# Binder design against the helical surface of Gp29

An asparagine sits between hydrophobic side chains on a long helix of Gp29, a protein from an unclassified Caudoviricetes phage. A 71-residue minibinder lays two helices over this region. All structures and binding effects here are computational estimates that still need testing in the laboratory.

Target sequence: MDSFERRAYTVQDYRDEIELLENRLRCRQDTSTTAHMNINIIGNAQVTRINKYDELKDRNSLINIIDFKTLKRRKKEIENAESFLLTEKQALLDFDAETTQLEKDLDNLRNEYETYLDAVYRKESEDYFRL

Starting binder: DDEVDIAVALAKRIYKTLKFVEKIAKDGKGDPEDQIEELKFVLRQPRYLQKAFKEFSEDVKEDKAKRFGKV

Modelled complex:
Amino acid sequence: MDSFERRAYTVQDYRDEIELLENRLRCRQDTSTTAHMNINIIGNAQVTRINKYDELKDRNSLINIIDFKTLKRRKKEIENAESFLLTEKQALLDFDAETTQLEKDLDNLRNEYETYLDAVYRKESEDYFRL
Amino acid sequence: DDEVDIAVALAKRIYKTLKFVEKIAKDGKGDPEDQIEELKFVLRQPRYLQKAFKEFSEDVKEDKAKRFGKV
Repeated sequence: MDSFERRAYTVQDYRDEIELLENRLRCRQDTSTTAHMNINIIGNAQVTRINKYDELKDRNSLINIIDFKTLKRRKKEIENAESFLLTEKQALLDFDAETTQLEKDLDNLRNEYETYLDAVYRKESEDYFRL
Repeated sequence: DDEVDIAVALAKRIYKTLKFVEKIAKDGKGDPEDQIEELKFVLRQPRYLQKAFKEFSEDVKEDKAKRFGKV
């Protein structure tokens, strides 16, 4: 919503909209924190999986035990999770960029509110002194 | 050890993510349509956490069985 649409706003209308945007931003920040924690622990599991896969591959080569089904399965699990991590990291970057824009919208709304309050105060002062 | 700690952390993240979703739903603040859109981002992650937990835990069990069943 832009400043043209707020021409008929009261003090309470501004406060309500500011509160709504503040709550939305808090939710987005908490969501981003949750997503980062989830991505990090999946990443930690990936490091361990890759190390175990390399150990299994080296052991399989050294002692001529052919367990190609296990190696293939684990490699696919690792690749699928890496694809997920790549996609989710990009989605989280996009999500956080949207949050930054909302932060700017809130700042603009607060400045508009301060300008509105100054105008209301000036009008009340003019009305008082006309008598 | 480290593998057990990772499995526990994965399971804990599933629980904490679902509790976060429940908290947002119970608070009921803001426009419901906007809240659903915000939650969609984290709603898909419990599935991936569950898949990671299952695959990781099965791989650990498999490694333990091969260690005890060596020939």

Each step modifies the working design, the best binder so far. Residues belong to the binder unless marked as the target's.

## The polar patch around target T31

Step 1 makes F20R/R44H/K66N. F20 rests on target D30 and T31, while R44 and K66 form salt bridges with target E88 and D67, respectively. The variant outperforms the start in silico and becomes the working design.

R20 forms a salt bridge with target D30, hydrogen bonds to target T31 and the C27 backbone, and reaches target T34. H44 hydrogen bonds to target E88, and N66 has no lasting contact. Arginine plausibly suits this polar patch better than phenylalanine, though the three changes share the credit.

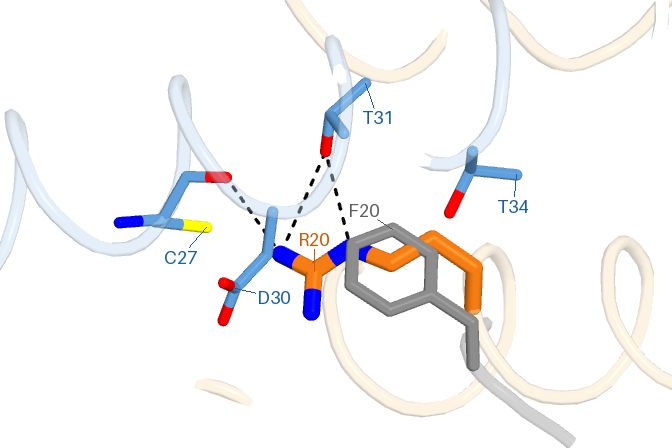
F20R beside target C27, D30, T31 and T34, with the old side chain gray, the new one orange and target residues blue. Here and below, any dashes link polar atoms that lie close in one sampled model; the description keeps to bonds found in a majority of the models.

Step 2 tries R20N/E38R/K51L. R20 holds the contacts just described, E38 lies against target C27, R28 and F95 and hydrogen bonds to target T31, and K51 grazes target N80. This combination underperforms badly in silico, with no reliable binding pose. Asparagine lacks arginine's reach and charge, and R38 may be repelled by target R28.

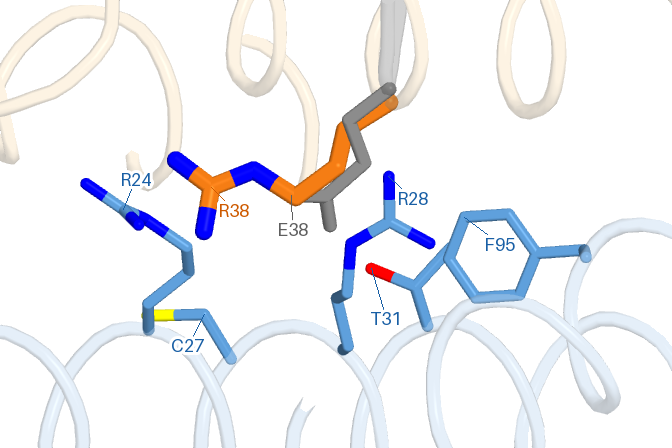
E38R among target R24, C27, R28, T31 and F95.

## The center and its flanks

Step 3 introduces R13K/Y48L/L49D. R13 hydrogen bonds to target N38 and the T34 backbone, Y48 covers target I42, A81 and F84, and L49 touches target N38 and I42. In silico, the result underperforms by a wide margin and cannot be placed confidently. Burying aspartate against isoleucine is probably costly, as may be losing the aromatic ring.

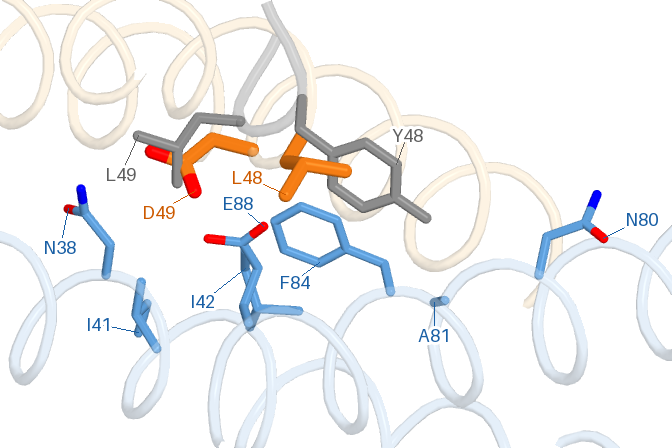
Y48L and L49D near target N38, I42 and F84, overlaid on the earlier pose.

Step 4 makes E55Y/R67I/F68K. E55 pairs with target R49 but lies near the like-charged target E77. In the tail, R67 has no stable partner and F68 leans on target L56 and D67. The variant underperforms heavily in silico, leaving its placement uncertain. Losing the salt bridge and tail packing may outweigh any relief from repulsion.

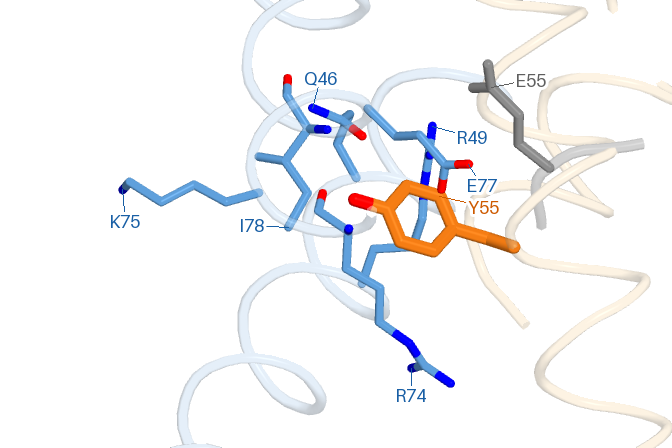
E55Y near target R49, R74 and E77, overlaid on the earlier pose.

In step 5, E38S/Q45N/E55Q alters E38 by target T31, Q45 at its hydrogen bonds to target N38 and E88, and E55 at its salt bridge. It underperforms sharply in silico, and no dependable pose emerges. The shorter serine and asparagine may fall short of their partners, while glutamine cannot form a salt bridge.

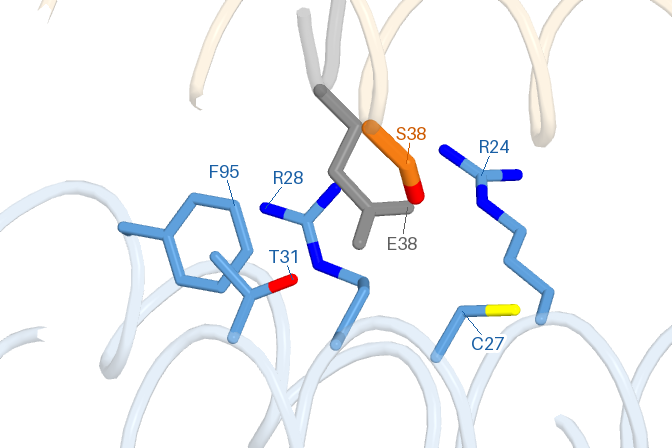
E38S among target R24, C27, R28, T31 and F95.

## The basic patch and neighboring hydrophobic contacts

Step 6 tests I24M/F56M/D59E. I24 brushes target C27 and T31, F56 sits on target A45, T48 and R49, and D59 forms salt bridges with target R73 and R74. The design underperforms greatly in silico, with an unresolved binding mode. Methionine lacks the flat face of F56, and glutamate's extra length could misplace the charge.

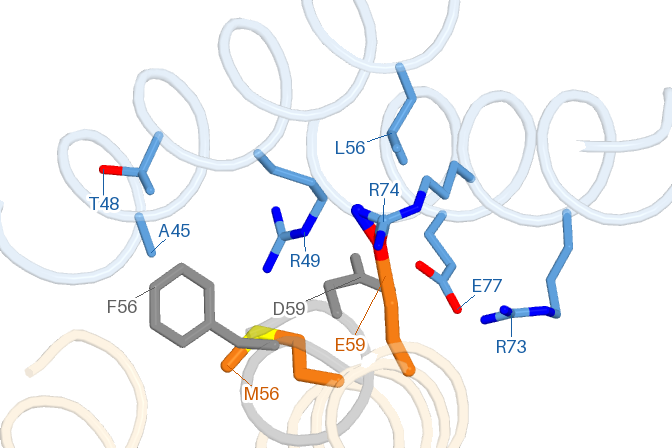
D59E and F56M near target A45, T48, R49, R73 and R74.

Step 7 combines L10F/E62K. L10 contacts target I41, and E62 pairs with target R73 and R74. The pair underperforms severely in silico and yields no trustworthy pose. Lysine facing arginines is a likely cause, although phenylalanine may also crowd the helix.

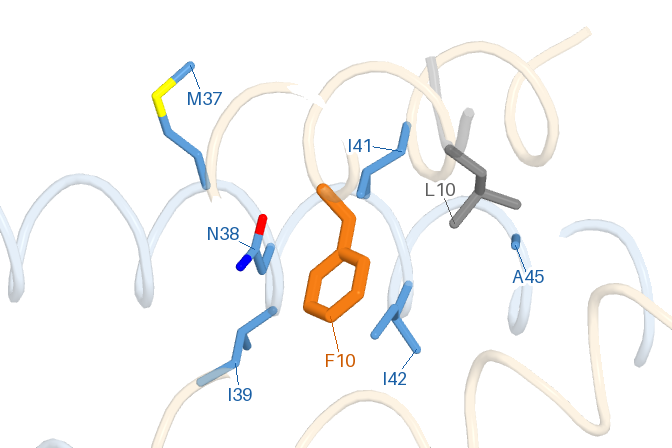
L10F near target N38, I41 and I42, overlaid on the earlier pose.

Step 8 makes E38D/Q45I/D63G. E38 hydrogen bonds to target T31, Q45 to target N38 and E88, and D63 pairs with target R74. In silico it underperforms by far, without a convincing complex. Aspartate shortens the reach at 38, isoleucine offers no side-chain hydrogen bonds, and glycine removes a charge and may loosen the helix.

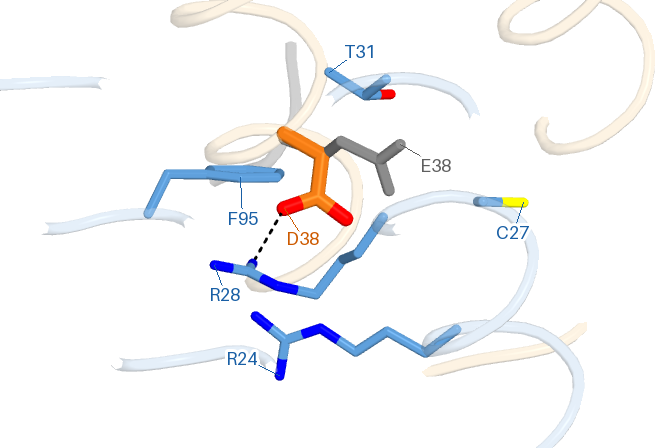
E38D among target R24, C27, R28, T31 and F95.

## Packing between the target's helices

Step 9 brings I24L/F41Y/F68N. I24 skims target C27, F41 fills a pocket of target T31, A35, A91, L92 and F95, and F68 touches target L56 and D67. This set underperforms markedly in silico and has no clear pose. The mostly nonpolar pocket may have neither room nor a partner for tyrosine's hydroxyl.

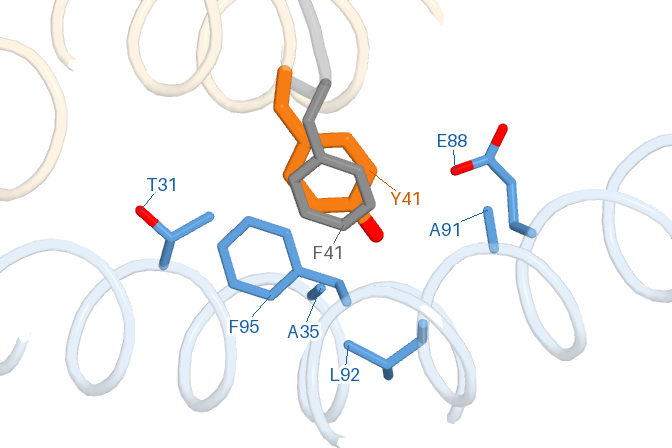
F41Y among target T31, A35, A91, L92 and F95.

Step 10 applies I6Y/Y48L/D63Y. I6 rests on target A45, Y48 spans target I42 and F84 and hydrogen bonds to the target N80 backbone, and D63 meets target K52 and R74. The variant underperforms strongly in silico, its position uncertain. Leucine cannot make that hydrogen bond, but the two bulky new tyrosines could equally be responsible.

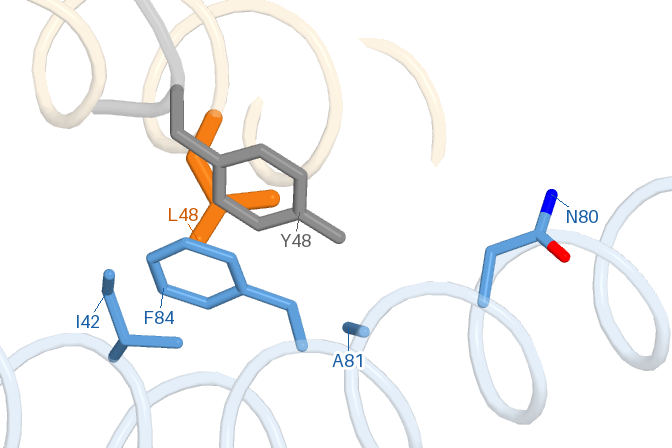
Y48L beside target I42, N80, A81 and F84, overlaid on the earlier pose.

## Polar contacts along both binder helices

Step 11 makes R13Q/D59T/R67A. R13 lies along target M37 and I41 while bonding to target N38, D59 engages target R73 and R74, and R67 has no regular partner. These changes underperform substantially in silico, giving no credible pose. Glutamine, like lysine earlier, may not reproduce arginine's hydrogen bonds, and threonine gives up the salt bridges.

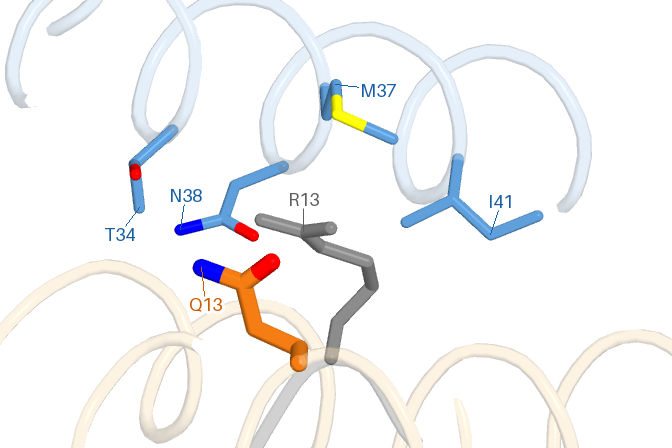
R13Q near target T34, M37, N38 and I41, overlaid on the earlier pose.

Step 12 tries Y48N/K51R/D59E. Y48 covers target I42 and F84, K51 just reaches target N80, and D59 binds target R73 and R74, including the latter's backbone. The design underperforms steeply in silico and finds no settled placement. Asparagine probably leaves hydrophobic surface uncovered, and D59E recurs without being tested alone.

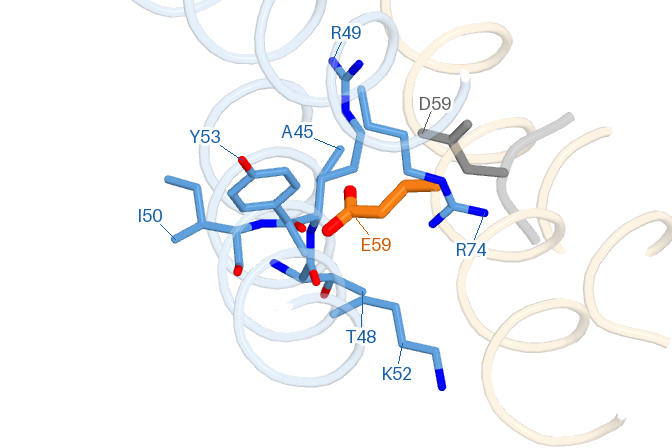
D59E near target R49, K52 and R74, overlaid on the earlier pose.

## Hydrophobic seats and the binder's loops

Step 13 pairs F56R/R67E. F56 lies across target A45, T48 and R49, whereas R67 makes no persistent contact. In silico, the variant underperforms by a large margin, with no reliable pose. Arginine at 56 would put positive charge beside target R49 and sacrifice aromatic packing.

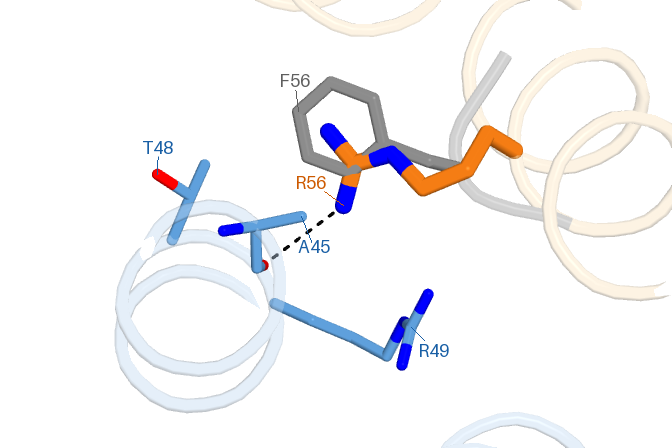
F56R beside target A45, T48 and R49.

Step 14 pairs G30I/F41M. G30, in the loop between the helices, has no stable target contact, and F41 occupies the pocket by target L92 and F95. The variant outperforms the working design in silico and replaces it.

I30 now packs against target N23, R24 and C27, and neighboring K29 reaches target N23. M41 retains phenylalanine's partners, while R20 loses its packing on target T31. Extending the interface through the loop is a plausible source of the gain, though flexible methionine may also fit better.

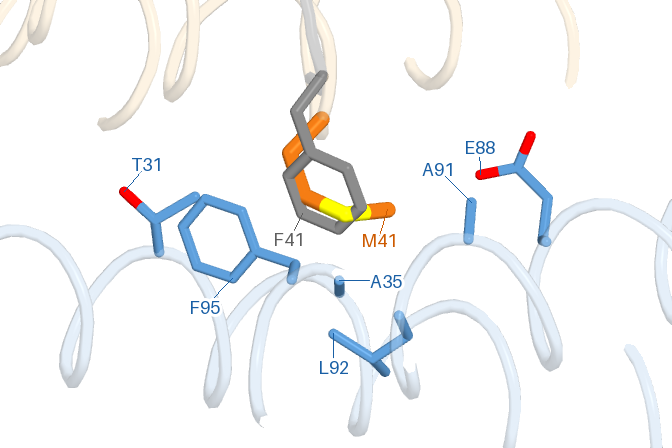
F41M among target T31, A35, A91, L92 and F95.

Step 15 makes L10K/M41L/G69V. L10 covers target I41 and I42, M41 fills the pocket, and G69 has no consistent partner. The result underperforms the new working design badly in silico and lacks a dependable pose. Lysine is probably unwelcome against isoleucines, and branched leucine may fit the pocket less well.

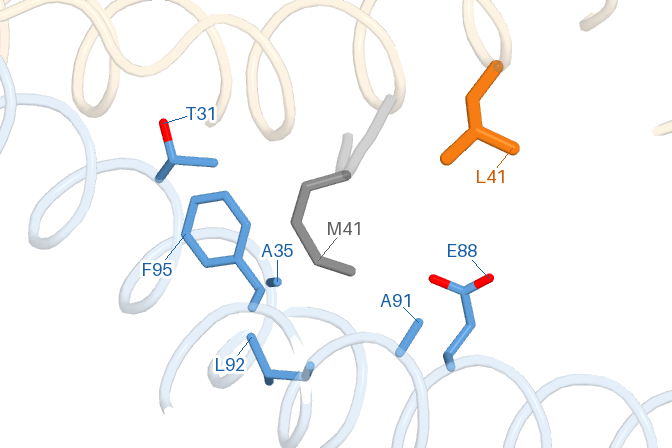
M41L among target T31, A35, A91, L92 and F95, overlaid on the earlier pose.

Step 16 tests I6A/V42L/K70L. I6 contacts target A45, V42 contacts target T31, and K70 grazes target R59. This variant underperforms heavily in silico, with its placement unresolved. Alanine might leave a gap and L42 might crowd its neighbors, but these sparse contacts do not readily explain so large a drop.

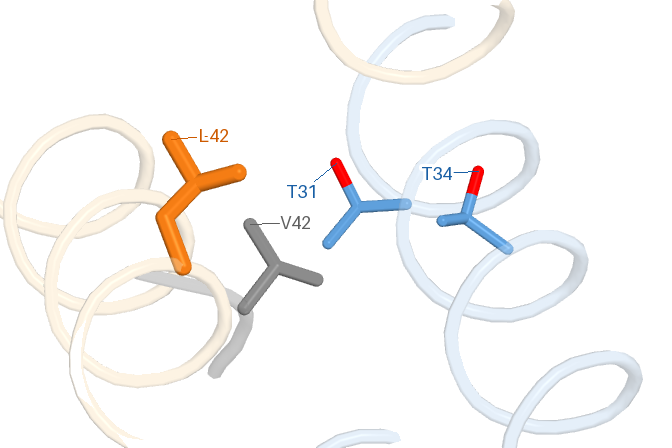
V42L beside target T31 and T34, overlaid on the earlier pose.

## What the predictions favor

The best design comes from step 14 and carries F20R/G30I/F41M/R44H/K66N. It far outperforms the start in silico, with a confidently predicted interface.

Final binder: DDEVDIAVALAKRIYKTLKRVEKIAKDGKIDPEDQIEELKMVLHQPRYLQKAFKEFSEDVKEDKANRFGKV

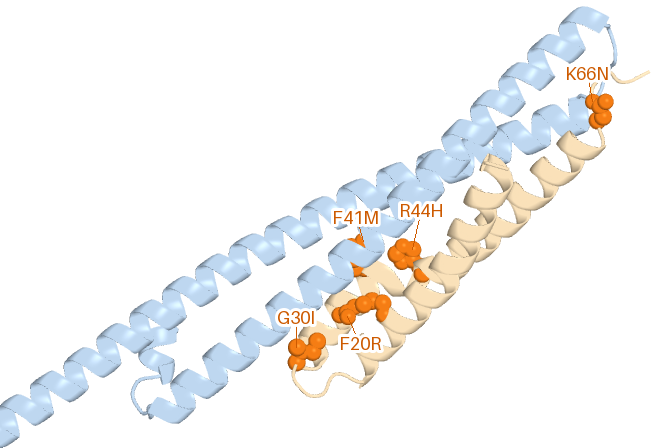
The final complex, with the target pale blue, the binder pale orange and side chains that differ from the start as orange spheres.

Because every step combines changes, individual preferences remain inferences. The predictions favor hydrogen bonding to target N38 from R13, T17 and Q45, surrounded by hydrophobic cover: L10 and L49 on target I41 and I42, Y48 on target F84, and F56 across target A45 to R49. Position 41 appears to suit methionine or phenylalanine, and isoleucine at 30 extends packing toward target N23.

The favored polar side chains are arginine at 20 for target D30, glutamate at 38 for target T31, a hydrogen-bonding residue at 44 for target E88, and acids at 55, 59, 62 and 63 facing target R49, R73 and R74. The models argue against putting positive charge beside those arginines, burying charge on the isoleucines, or shortening the side chains that make hydrogen bonds.